# Side-chain changes in a minibinder against a Winkia barstar domain protein

The target was a barstar (barnase inhibitor) domain-containing protein from Winkia.

Target sequence: MDIISRQFFPHLEGRVVENIWPYLTGEYQKIVNFDASVGEFWDAMGSALEGASVAGYRVPEELLKAVEEECDDLSYAPDSIDRWIATRFLDKIRAFDDVPASVS

Starting minibinder: SREKEERLAELREELDEPLWDLHTLGALLYIAISEGDAEKAVSTAEEIAETLREIEEVVRKIAEVLAQ

Structure prediction before any mutation:
Amino acid sequence: MDIISRQFFPHLEGRVVENIWPYLTGEYQKIVNFDASVGEFWDAMGSALEGASVAGYRVPEELLKAVEEECDDLSYAPDSIDRWIATRFLDKIRAFDDVPASVS
Amino acid sequence: SREKEERLAELREELDEPLWDLHTLGALLYIAISEGDAEKAVSTAEEIAETLREIEEVVRKIAEVLAQ
């Protein structure tokens, strides 16, 4: 399944969703595409991060840090739902073992 | 008071997960209807109703604190 409307993703959300996409279940792929189809790209990224946590996929650290930095750049308060959406699974994802990406 | 403000902050945080669940369930309902999966559509609608009851309970607690 291809990412619908991928050319309209903001830079960060697009990078995160594209990285996670091959590891998502079909159900999470459909949720991400639905979010993107209605212009909810932050939510699409949040759904992708949730799917990564379910799949046990260790997202590259540079992307996890970029998510945290974007929350700061957007001035999301510590208790805002938009920060919670982006960050609630980051610690769990960091705990997964790395897969050597260069082996494939 | 500080205690009241802290209680309201805690209750607002309790809404994060059920509000996100509604977003996810809304997407799943739309998908189920689009795919003609009536059984999944009905079960998803039932989950939405349960999530709304959870939200209503938290909102009632918030209203009680605001009335103090």

All structures and binding outcomes here were computer predictions, not measurements.

## L28Y

With L28Y, predicted binding went down. Leu28, in the binder's first helix, had rested against target Glu27 and Ile31. The variant could not be placed reliably, perhaps because a rigid aromatic ring fitted this spot poorly. The starting design remained the baseline.

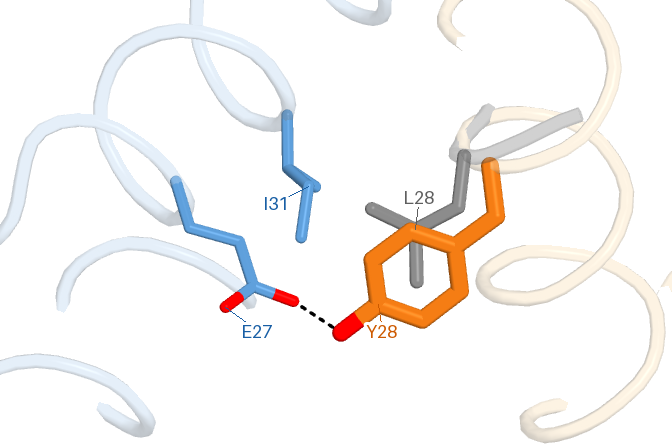
L28Y beside target Glu27 and Ile31, with the old side chain gray, the new one orange and target residues blue. Throughout, dashed lines are the polar contacts of just the one model drawn; the text follows the consensus of the predictions, so the two can differ.

## D16T + L28R

This variant's affinity was estimated to be lower than the baseline's. Binder Asp16 had lain against target Trp84, while Leu28 met Glu27 and Ile31. Arginine might in principle pair with glutamate, but no dependable complex emerged, and neither change could be blamed alone. Both were dropped.

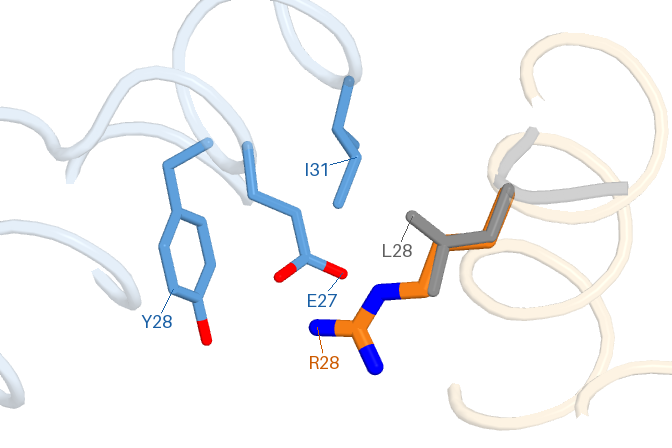
L28R with target Glu27, Tyr28 and Ile31.

## E17W + L28Y

In the model, this pair appeared to compromise binding severely and was discarded. Binder Glu17 had packed against target Trp84, and the variant's placement was uncertain. The loss exceeded that of L28Y alone, suggesting that the bulky tryptophan added harm of its own.

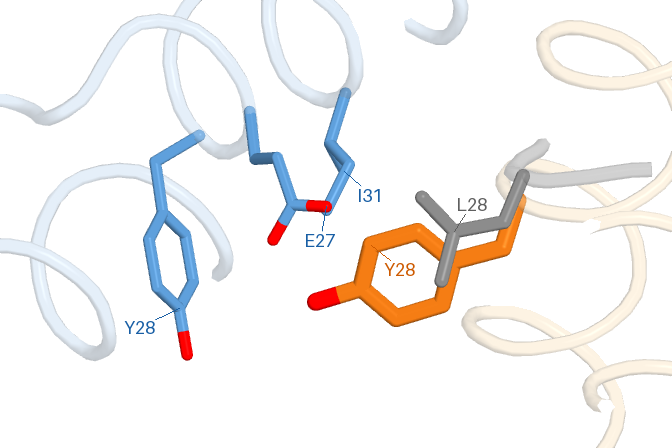
L28Y with target Glu27, Tyr28 and Ile31.

## H23V

The prediction for H23V was, in short, far worse. Binder His23 had hydrogen-bonded to target Asp35 and leaned on both Asp35 and Asp43. Valine's short, nonpolar side chain cannot make that bond, which may explain why no convincing complex formed. Histidine stayed.

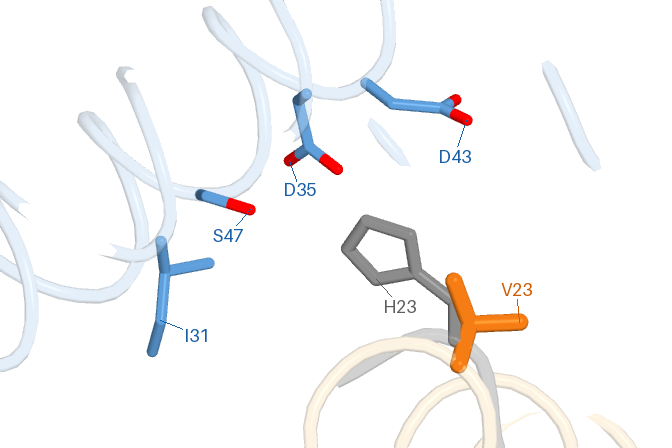
H23V with target Ile31, Asp35, Asp43 and Ser47.

## E13P

The E13P variant was expected to bind about as well as the baseline. Neither glutamate nor proline at this first-helix position touched the target consistently. Proline often disturbs helices, but here it seemed tolerated. It was not adopted.

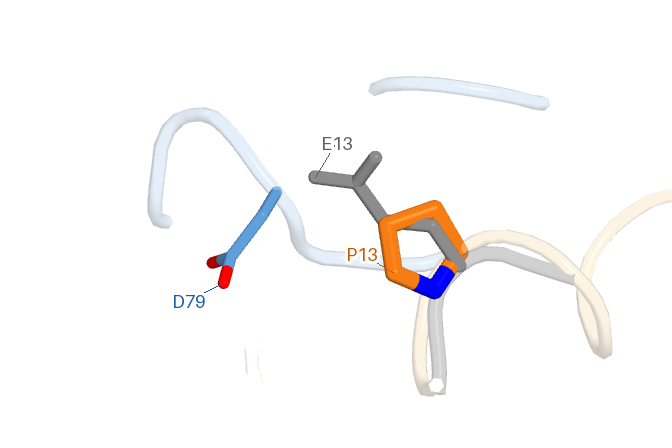
E13P with target Asp79.

## L19P

The sequence containing L19P was predicted to bind far more loosely. Binder Leu19 had made a hydrophobic contact with target Ile81. Proline probably sacrificed that packing and distorted the helix beside Pro18, leaving no trustworthy binding arrangement. Leucine was retained.

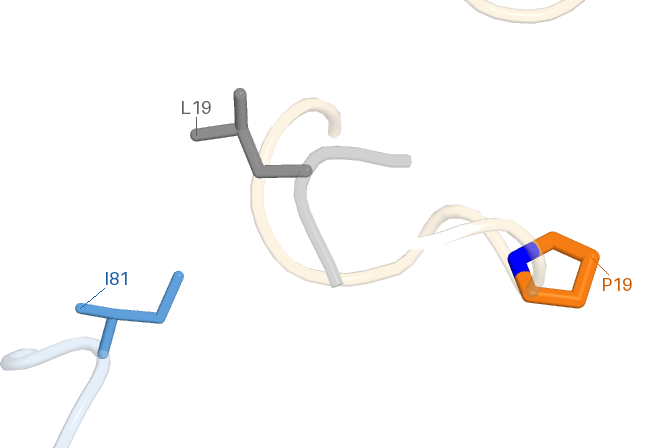
L19P, laid onto the earlier design's pose, with target Ile81.

## L19I + I31Q

With this pair, computed binding fell sharply. Binder Leu19 had met target Ile81, and binder Ile31 had met target Lys30 and Ile31. The variant had no reliable placement. Either isoleucine's different branching or glutamine's polarity could have spoiled the packing, and both changes were set aside.

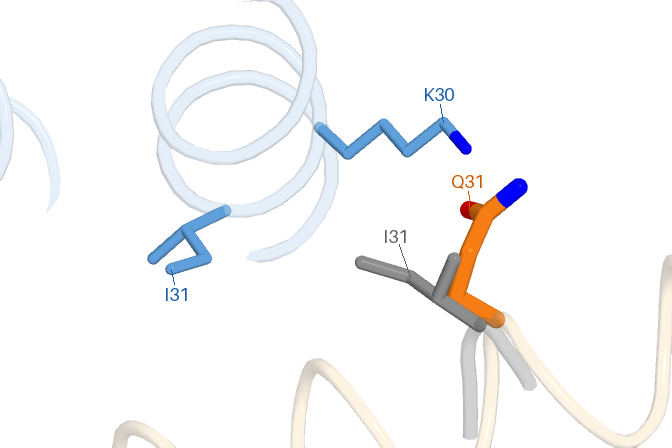
I31Q with target Lys30 and Ile31.

## D16L + A49E

This variant's affinity was estimated to exceed the baseline's. Binder Asp16 had touched only target Trp84, whereas Leu16 also reached Ile81, plausibly suiting this hydrophobic patch better. Position 49, in the second helix, made no lasting target contact before or after, though its contribution was not tested separately. The variant became the baseline.

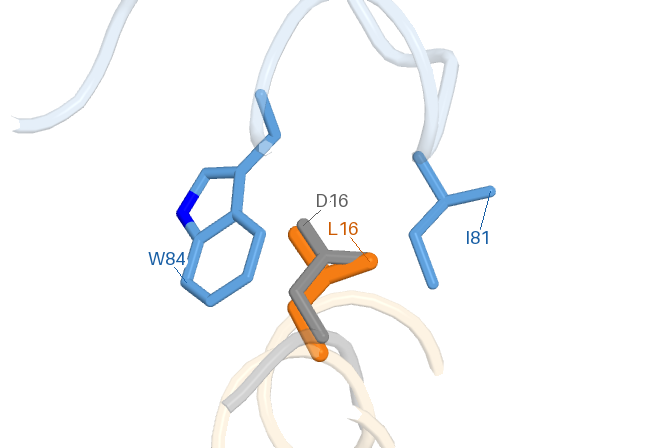
D16L with target Ile81 and Trp84.

## W20M + L28K

These changes appeared to weaken modelled binding greatly. Binder Trp20 had packed against target Asp43, Gly46, Trp84 and Ile85 and hydrogen-bonded to Glu50. Methionine lacks both the broad ring and its hydrogen-bond donor. However, Leu28 beside target Glu27 and Ile31 was replaced too, and the unresolved complex could not separate the effects. Neither change was kept.

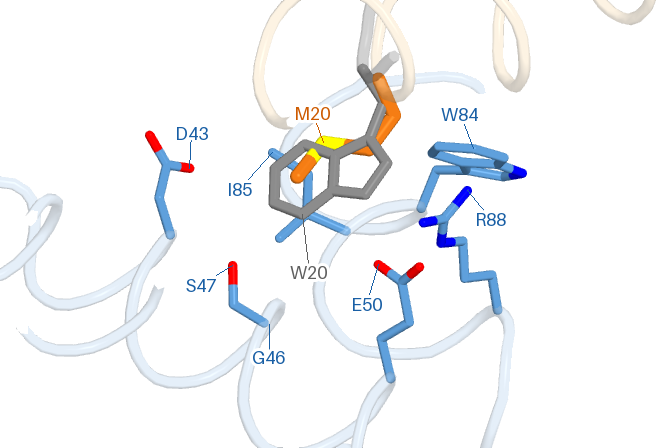
W20M with target Asp43, Gly46, Ser47, Glu50, Trp84, Ile85 and Arg88.

## E17Q + Y30Q

In a word, the forecast was worse. Binder Gln17 still lay against target Trp84 but, being neutral, lost the salt bridge Glu17 had made with Arg88 in this baseline. Gln30 still touched target Phe34, without tyrosine's aromatic surface. Binder Ile31 gained contact with Phe34, while His23 lost its packing against Asp35. Either change could have been responsible, and the baseline stood.

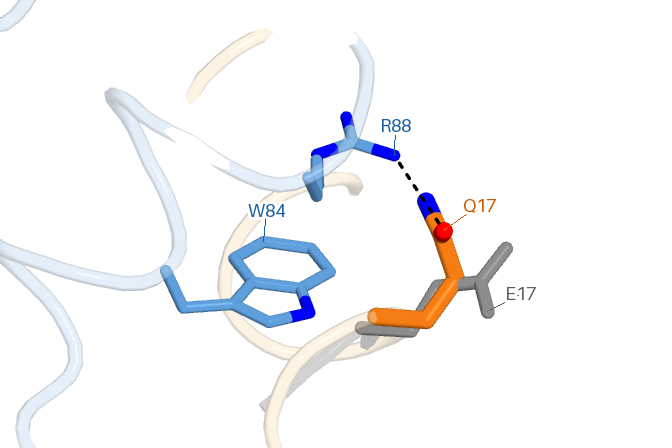
E17Q with target Trp84 and Arg88.

## L16F + K40R

This variant was predicted to bind far better. Binder Phe16 kept leucine's contacts with target Ile81 and Trp84 and extended to the loop residues Asp79 and Ser80. In the second helix, Lys40 had only grazed target Glu27 in the baseline, whereas Arg40 formed a salt bridge with it.

Binder Arg12 also gained a hydrogen bond to the Asp79 backbone, although Glu13 came near that residue's like charge. Broader packing and charge pairing may both have helped. The two changes entered the baseline together.

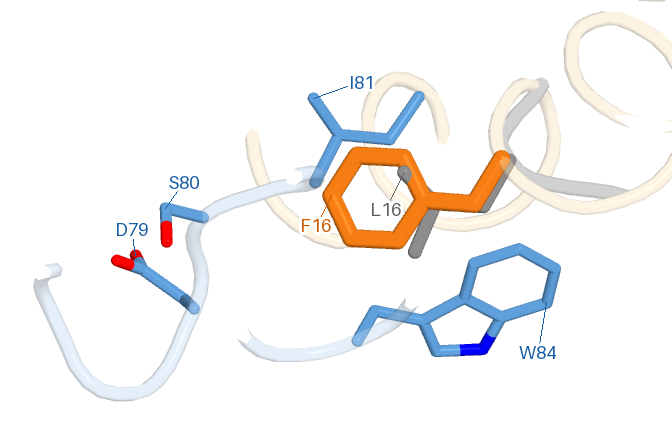
L16F with target Asp79, Ser80, Ile81 and Trp84.

## E13D + H23D

The sequence containing this pair bound more loosely in the model. The shorter binder Asp13 had little contact with target Asp79. Asp23, however, replaced histidine's hydrogen bond and packing with a negative charge near target Asp35 and Asp43, a likely source of repulsion. Binder Arg12 traded its backbone hydrogen bond for packing against Asp79, and Glu17 lost its salt bridge to Arg88. Neither change was carried forward.

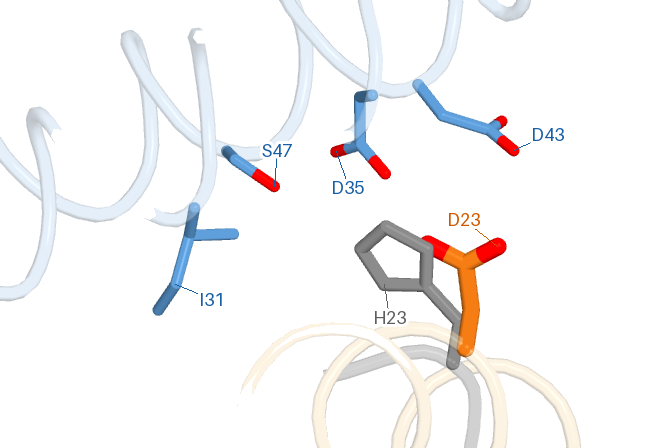
H23D with target Ile31, Asp35, Asp43 and Ser47.

## P18R

With P18R, predicted binding went up. Neither residue touched the target steadily. Binder Arg12 exchanged its hydrogen bond and salt bridge with target Asp79 for packing, and Glu13 no longer crowded that negative charge. These contacts did not clearly explain the gain, though removing a proline may have steadied the first helix. This variant became the baseline.

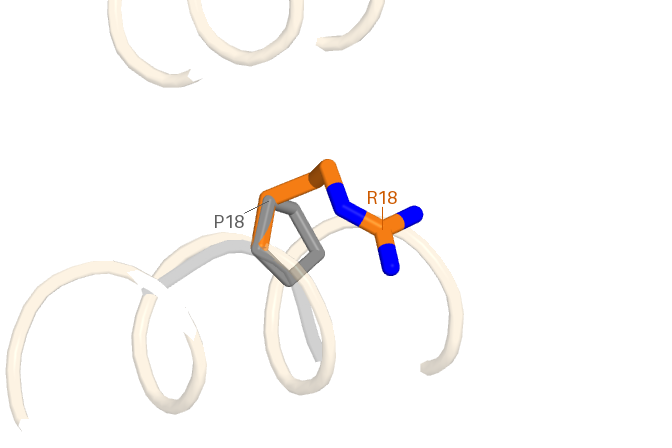
P18R, with no target residue close enough to be drawn.

## L28K

The L28K variant's affinity was estimated to be close to the baseline's. Binder Lys28 gave up leucine's packing against target Glu27 and Ile31 for a salt bridge with Glu27, apparently an even trade. This pointed to W20M as the main cause of the earlier paired loss, although the baseline had since changed. Leucine stayed.

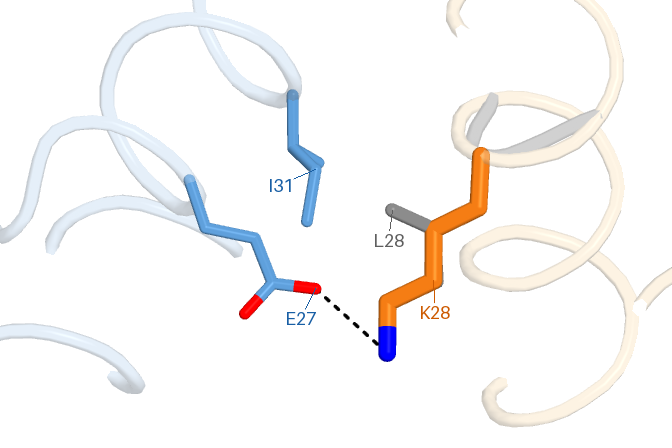
L28K with target Glu27 and Ile31.

## F16W + W20Y

According to the calculation, this pair badly compromised binding. Binder Trp16 touched the same target residues as phenylalanine. Tyr20 kept packing against Trp84 and Ile85 and hydrogen-bonded to Ser47 and the backbones of Asp43 and Ser47, but lost the Glu50 bond and the packing against Asp43, Gly46 and Ser47.

Binder Arg12, Leu19 and His23 also lost packing against target Asp79, Ile81 and Asp35, respectively. One or both new rings may have shifted how the helix sat, and both were rejected.

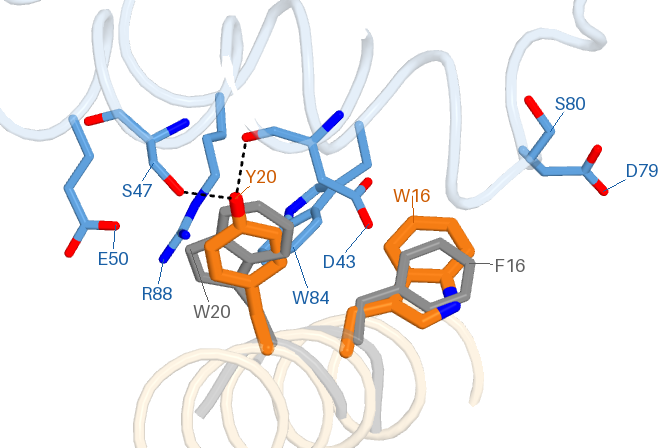
F16W + W20Y with target Asp43, Ser47, Glu50, Asp79, Ser80, Trp84 and Arg88.

## L19N

The L19N variant was expected to bind worse. Binder Asn19 still touched target Ile81, but a small polar amide was probably a poorer partner than leucine for that hydrocarbon side chain. The baseline was unchanged.

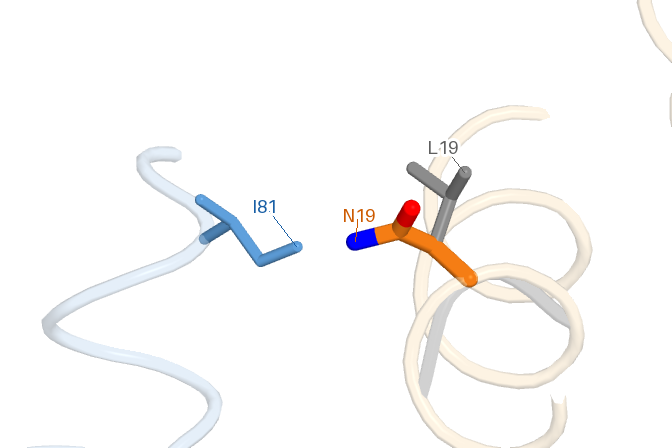
L19N with target Ile81.

## The final design

The best design carried D16F + P18R + K40R + A49E. It was predicted to bind far better than the start, with a confidently modelled interface.

Final sequence: SREKEERLAELREELFERLWDLHTLGALLYIAISEGDAERAVSTAEEIEETLREIEEVVRKIAEVLAQ

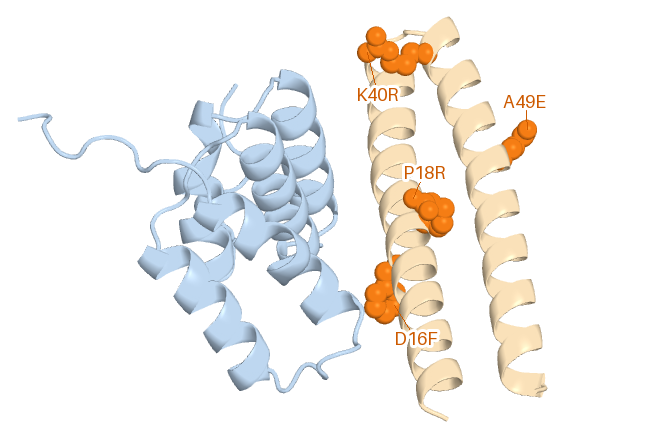
The final complex, with the target pale blue, the binder pale orange and side chains differing from the start as orange spheres.

## What the predictions favored

The binder's first helix carried the interface. The predictions favored hydrophobic side chains around target Ile81 and Trp84: phenylalanine at binder position 16, leucine at 19 and tryptophan at 20, which also hydrogen-bonded to Glu50. Beside target Asp35 and Asp43, they favored the hydrogen-bonding His23 over valine or, in a paired change, aspartate.

Binder Glu17 against target Trp84, and Tyr30 and Ile31 around target Lys30, Ile31 and Phe34, seemed worth preserving, though they were changed only in pairs. Position 28 accepted leucine or lysine. Away from the contact surface, arginine was preferred to proline at 18. Arg40 and Glu49 were never isolated, and neither made a steady contact in the final complex.

The predictions argued against proline or asparagine at 19, tyrosine at 28, a smaller side chain at 20, and negative charge facing the target's paired aspartates.